# An antibody Fv against a Listeria Nudix hydrolase domain-containing protein

Target sequence: MYTYQDSLGNTVSISFDIQQEADDVLVIAQFHDAWLFTTHKSRGIEFPGGKGEPGETNAETARRETMEETGAKLDKLHVIAQYEVKTVERIFSKRVYLAKVASFVNQVDYMETLGPKLIAGDLAGIVQQESFSFFYAR

Starting Fv, with each chain numbered sequentially: VH: EVQLQESGPGLVKPSQSLSLTCTVTGYSITRGDELNWLRQLPGNKLEWMGYIINKKAKLYNPSLKRRISITRDTSKNQFFLQLNSVTTEDTATYYCAREDVEKFYESDYWGQGTSVTVSS VL: DIQMTQTTSSLSASLGDRVTISCRASQDIDGFLNWYQQKPDGTVKLLIYYADRLRSGVPSRFSGSGSGTDYSLTISNLDQDDIATYFCQQSANEVETFGGGTKLEIK

All structures and binding outcomes here are model predictions, and none comes from an assay.

## CDR-H1 and CDR-L3

The first mutant is VH p.Glu34Gln + VL p.Ser91Thr + VL p.Glu94Asp. VH Glu34 forms a salt bridge with target Lys76 and a hydrogen bond with His78, while VL Ser91 bonds through its backbone to target Arg63. VL Glu94 pairs with target Arg95, bonds to Tyr97 and packs against Val79 and Tyr97.

Carrying these mutations, the binder is predicted to bind better and becomes the parent, the design on which subsequent mutants are built. Gln34 keeps only the His78 bond, Thr91 rests on target Lys76, and Asp94 preserves the glutamate's contacts despite nearby target Glu21. No single mutation can take the credit.

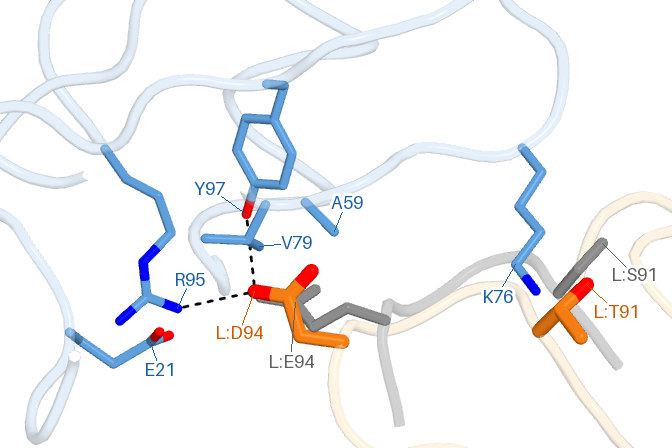
VL p.Glu94Asp + VL p.Ser91Thr near target Lys76, Arg95 and Tyr97, with old side chains gray, new ones orange and target residues blue. These views use one predicted model apiece and draw its polar contacts as dashes; the text follows the consensus of the predictions, so the two can differ.

VH p.Arg31Phe replaces an arginine that has no stable target contact in this parent. What it does, basically, is reduce predicted binding, so the parent stays. The ring reaches target Ala137 and Arg138, but this contact at the chain's end may not repay the loss of a charged, easily solvated side chain.

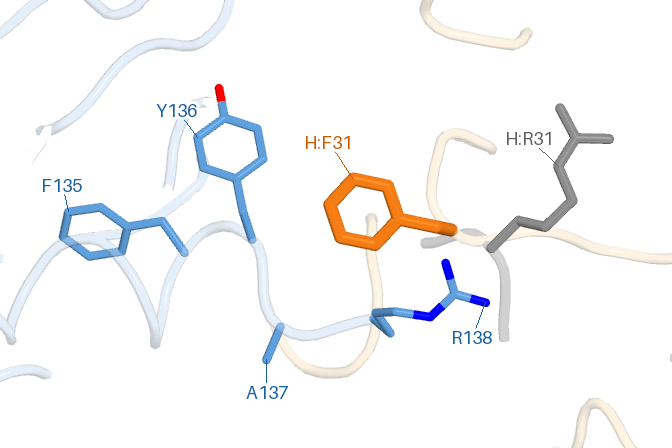
VH p.Arg31Phe beside target residues Phe135 to Arg138.

## CDR-H2 and the VL carboxylates

Next comes VH p.Tyr51Thr + VH p.Ala57Ser + VL p.Asp30Asn. Tyr51 hydrogen-bonds to the backbone of target Val79, Ala57 sits against target Phe16 and Ile80, and Asp30 pairs with target Lys73.

The change sharply decreases predicted affinity and is dropped. The binder shifts, with Thr51 against target Lys76 and neither Ser57 nor Asn30 holding a contact. A hydrogen bond, a nonpolar contact and a salt bridge disappear together, so their costs cannot be separated.

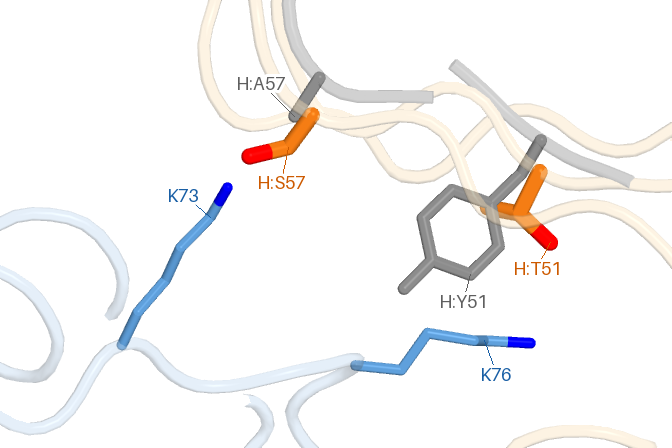
VH p.Ala57Ser + VH p.Tyr51Thr with target Lys73 and Lys76, the parent superposed on the mutant's pose.

VL p.Asp94Ser removes the carboxylate that engages target Arg95 and Tyr97. This mutant's predicted engagement fades drastically, and it is discarded. The model finds no reliable placement for it. Because the mutation stands alone, it points to Asp94 as an anchor: a short, neutral serine cannot replace the salt bridge.

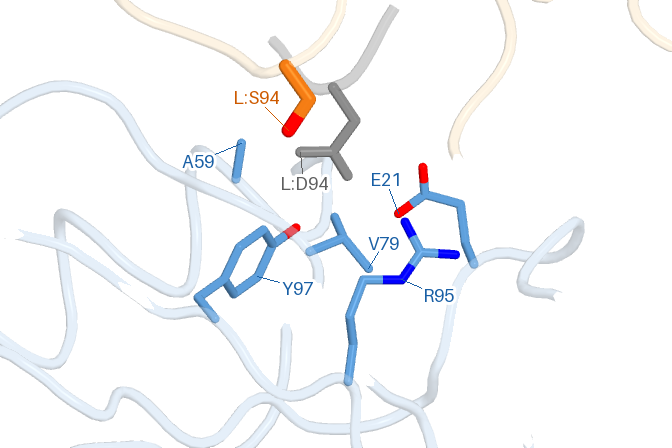
VL p.Asp94Ser near target Glu21, Val79, Arg95 and Tyr97.

VH p.Tyr51Trp + VH p.Ile53Phe + VH p.Leu59Phe enlarges three CDR-H2 residues. Tyr51 bonds to target Val79, Ile53 lies on target His78 and Ile80, and Leu59 on target Ile18 and Val79.

The modeled complex suggests much looser binding, and the parent is retained. No binding geometry emerges with confidence. Three larger aromatic side chains may crowd a surface that already fits against the target's strand.

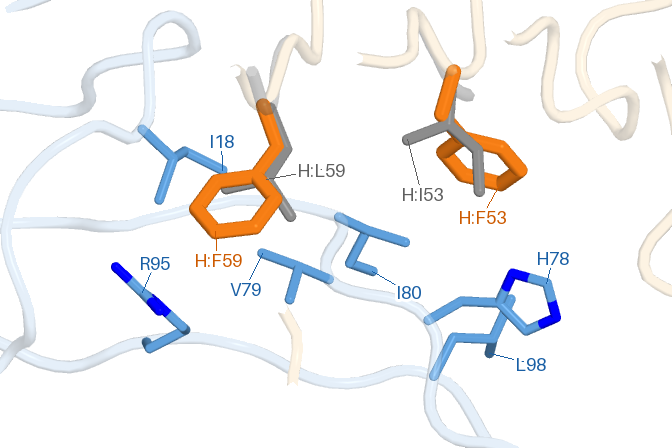
VH p.Ile53Phe + VH p.Leu59Phe near target Ile18, His78, Val79 and Ile80.

In VH p.Tyr51Leu + VH p.Glu102Gln + VL p.Glu96Asn, the old residues respectively bond to target Val79, graze target Lys100 and form a salt bridge with target Lys76.

With these mutations, the modeled complex seems far more loosely bound, and none is kept. The placement is again uncertain. Losing the tyrosine hydroxyl or the charge facing Lys76 could each contribute.

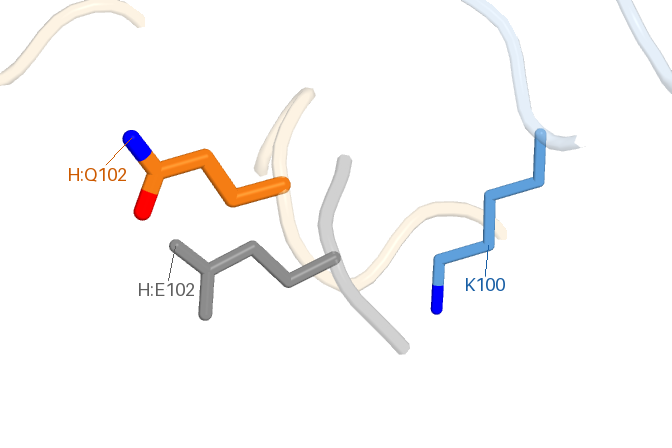
VH p.Glu102Gln beside target Lys100.

VH p.Asn54Gly + VH p.Leu59Thr + VL p.Asp94Val alters a hydrogen bond to the backbone of target Phe135, the packing on target Ile18 and Val79, and the pairing with target Arg95.

This mutant is predicted to bind far worse than the parent and is set aside. It has no dependable docking arrangement. Given the serine result, losing Asp94 may be enough, which leaves the two VH mutations unjudged.

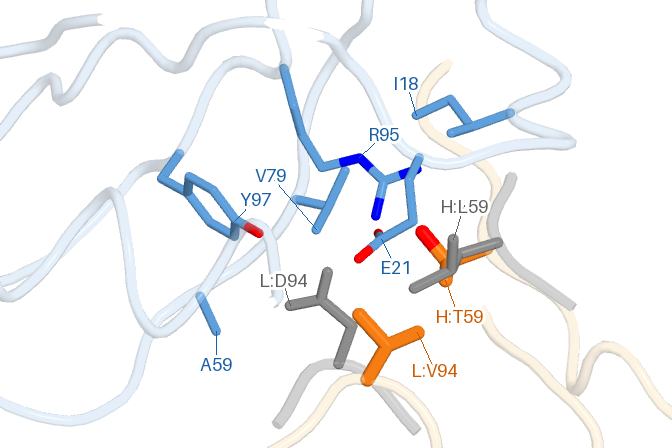
VL p.Asp94Val + VH p.Leu59Thr near target Ile18, Val79, Arg95 and Tyr97, laid onto the parent's pose.

## Around target His78

VH p.Gln34Asn shortens the amide that hydrogen-bonds to target His78. It leaves predicted binding about where it was, so Gln34 stays. Asparagine keeps the bond and also packs against the histidine, suggesting that either length can supply this polar partner.

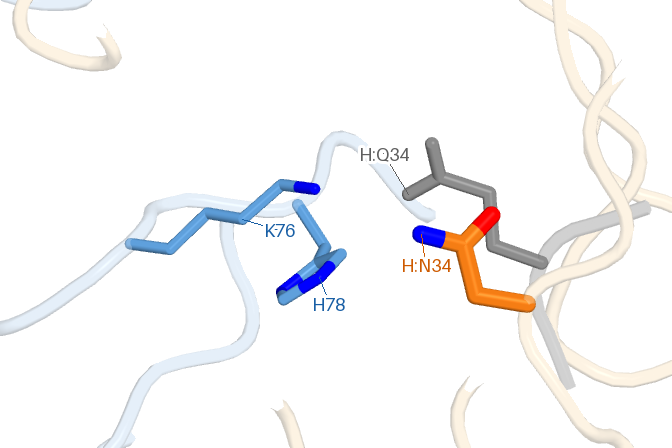
VH p.Gln34Asn beside target Lys76 and His78.

VH p.Val101Ile adds one carbon to a CDR-H3 residue resting on target His78. The change increases predicted affinity, and this mutant becomes the parent. Isoleucine touches the same histidine, so no new partner explains the gain. It may simply fill the space better.

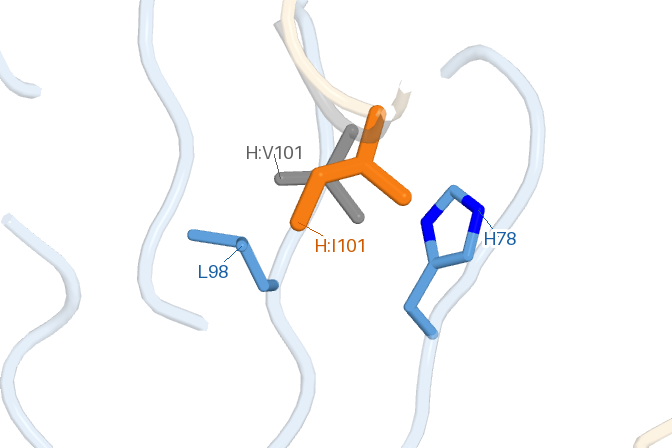
VH p.Val101Ile near target His78 and Leu98.

## The VL loops

VL p.Asn93Phe replaces a hydrogen-bond partner of target Thr57. The mutant's engagement likely fades, and Asn93 is retained. The ring instead lies against target Glu60, plausibly a poor trade of a polar bond for a nonpolar group beside a charge.

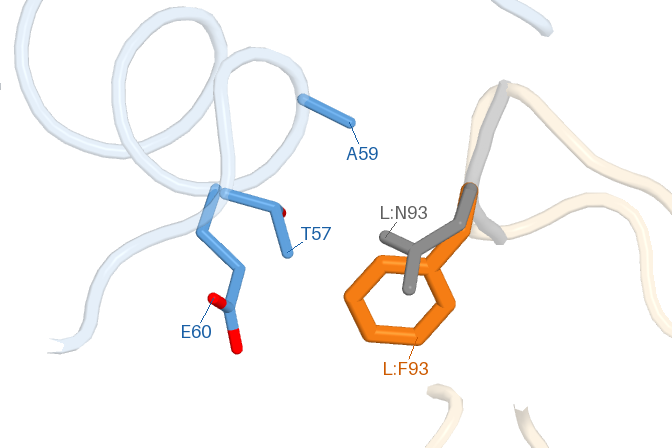
VL p.Asn93Phe near target Thr57, Ala59 and Glu60.

VL p.Phe32Val shrinks a CDR-L1 residue that contacts target Arg63 and Asp75. The modeled complex suggests tighter binding, making this the new parent. Valine keeps only the Asp75 contact, but VL Tyr50 now packs on target Asp75 and Ala102, and the VH Glu102 backbone bonds to target Lys100. Removing bulk may let neighboring loops settle closer.

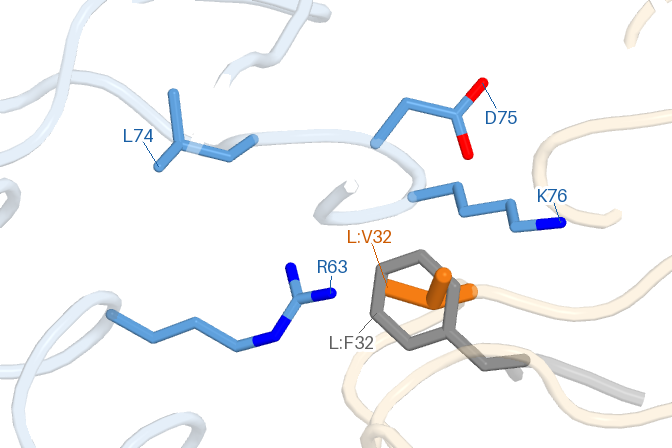
VL p.Phe32Val near target Arg63, Leu74, Asp75 and Lys76.

Consider VL p.Tyr50Trp + VL p.Arg53Asn + VL p.Asn93His. Tyr50 lies against target Asp75 and Ala102, Arg53 packs on that alanine and bonds to its backbone, and Asn93 now only brushes target Thr57, Ala59 and Glu60.

The predicted complex seems much more loosely bound, so the parent stands. Trp50 contacts target Lys73 and Ala102, Asn53 loses touch, and His93 meets target Glu60. VL Val32 also leaves target Asp75. Disruption around Asp75 and Ala102 is a plausible cause, though no mutation is isolated.

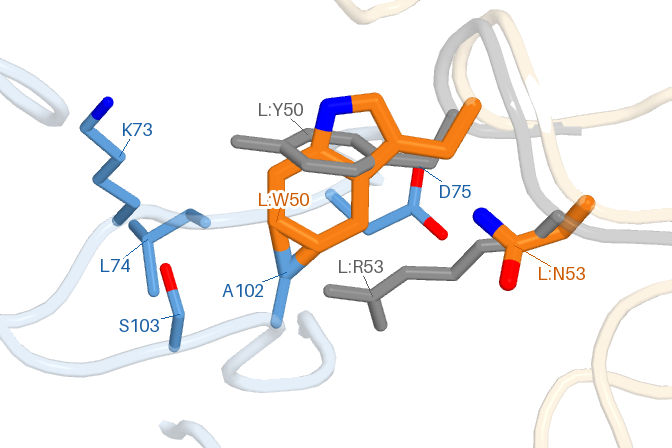
VL p.Tyr50Trp + VL p.Arg53Asn near target Lys73, Asp75 and Ala102.

## The VH loops and VL position 92

In VH p.Gln34Glu + VH p.Ala57Leu + VL p.Ala92Val, the old residues respectively bond to target His78, pack on target Phe16 and Ile80, and bond through the backbone to target Arg63.

Carrying all three, the binder is predicted to bind much like the parent, which stays. Glu34 restores the salt bridge to target Lys76, Leu57 covers target Val79 to Ala81, and Val92 adds packing on Arg63. However, VH Ile53 and Asn54 lose target contacts, so gains and losses may cancel.

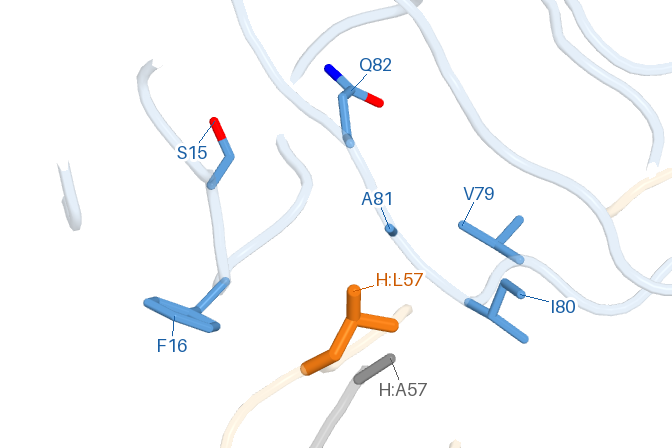
VH p.Ala57Leu near target Phe16, Val79, Ile80 and Ala81.

VH p.Lys56Arg exchanges a basic residue lying on target Phe16 for another. Predicted binding is essentially unchanged, and Lys56 is kept. Arginine preserves the packing and adds a bond to the backbone of target Phe134, which may be worth little more than the bonds to water it replaces.

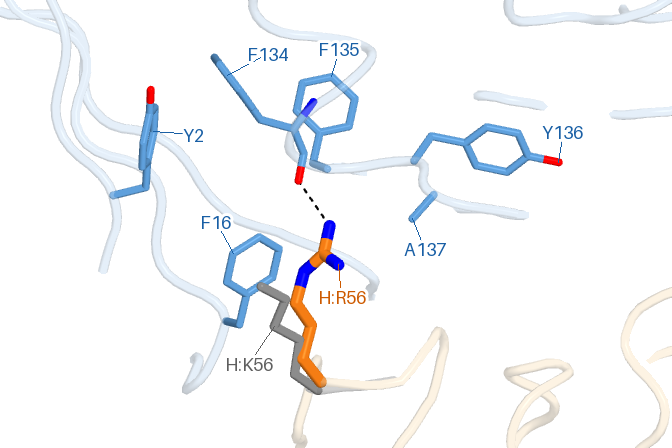
VH p.Lys56Arg near target Tyr2, Phe16 and Phe134.

VH p.Ile101Ser + VL p.Arg53Thr + VL p.Ala92Pro changes three contact residues. In this parent, Ile101 packs on target His78 and Leu98, with a backbone bond to Lys100. Arg53 holds target Ala102, and the Ala92 backbone bonds to target Arg63.

The change greatly decreases predicted affinity and is not adopted. Ser101 only skims target Gln30 and Leu98, and Thr53 makes no lasting contact, whereas Pro92 keeps the backbone bond. The first two are therefore likelier causes, consistent with position 101 favoring nonpolar volume.

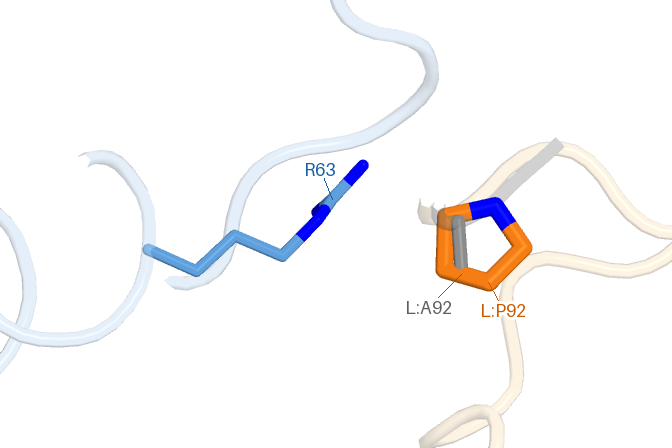
VL p.Ala92Pro beside target Arg63.

VH p.Tyr105Phe removes the hydroxyl from a ring resting on target Asp75. Predicted engagement remains about steady, so Tyr105 stays. Phenylalanine makes only glancing contact with Asp75, suggesting that neither the hydroxyl nor close packing here contributes much.

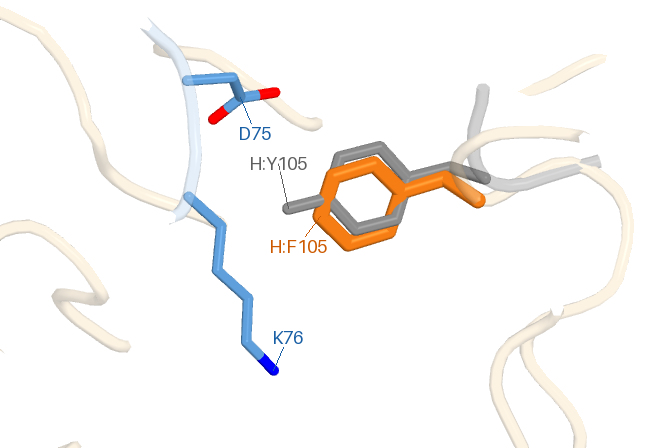
VH p.Tyr105Phe near target Asp75 and Lys76.

## The assembled interface

The best design carries VH p.Glu34Gln + VH p.Val101Ile + VL p.Phe32Val + VL p.Ser91Thr + VL p.Glu94Asp. It is predicted to bind far better than the starting Fv, with a confidently modeled interface.

Final sequence: VH: EVQLQESGPGLVKPSQSLSLTCTVTGYSITRGDQLNWLRQLPGNKLEWMGYIINKKAKLYNPSLKRRISITRDTSKNQFFLQLNSVTTEDTATYYCAREDIEKFYESDYWGQGTSVTVSS VL: DIQMTQTTSSLSASLGDRVTISCRASQDIDGVLNWYQQKPDGTVKLLIYYADRLRSGVPSRFSGSGSGTDYSLTISNLDQDDIATYFCQQTANDVETFGGGTKLEIK

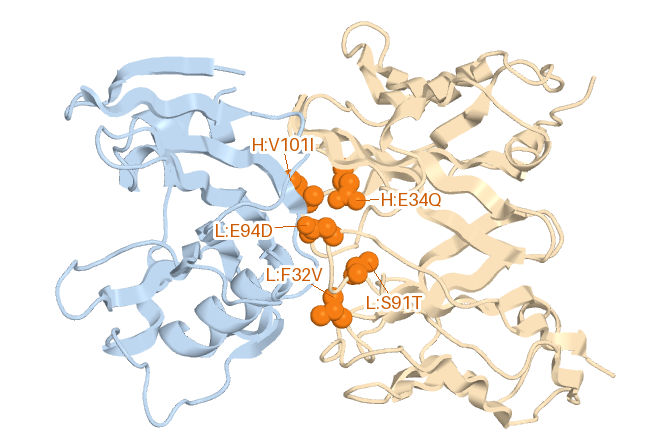
The final complex, with the target pale blue, the binder pale orange and side chains that differ from the start as orange spheres.

The predictions favor a carboxylate at VL 94 facing target Arg95 and Tyr97. Around target His78, they favor isoleucine at VH 101 and a hydrogen-bonding side chain at VH 34. Beside target Asp75, they prefer valine to phenylalanine at VL 32.

With evidence only from combined mutations, they also favor keeping VH Tyr51 against the target Val79 backbone, aliphatic residues at VH 53 and 59, and VL Tyr50 and Arg53 against target Ala102. The same caution applies to the acidic VL Asp30 and Glu96, which face target Lys73 and Lys76.

VH 56 and 105 tolerate conservative exchanges. The changes to avoid, on these predictions, are a neutral residue at VL 94, phenylalanine at VH 31 or VL 93, and several added aromatic rings in CDR-H2.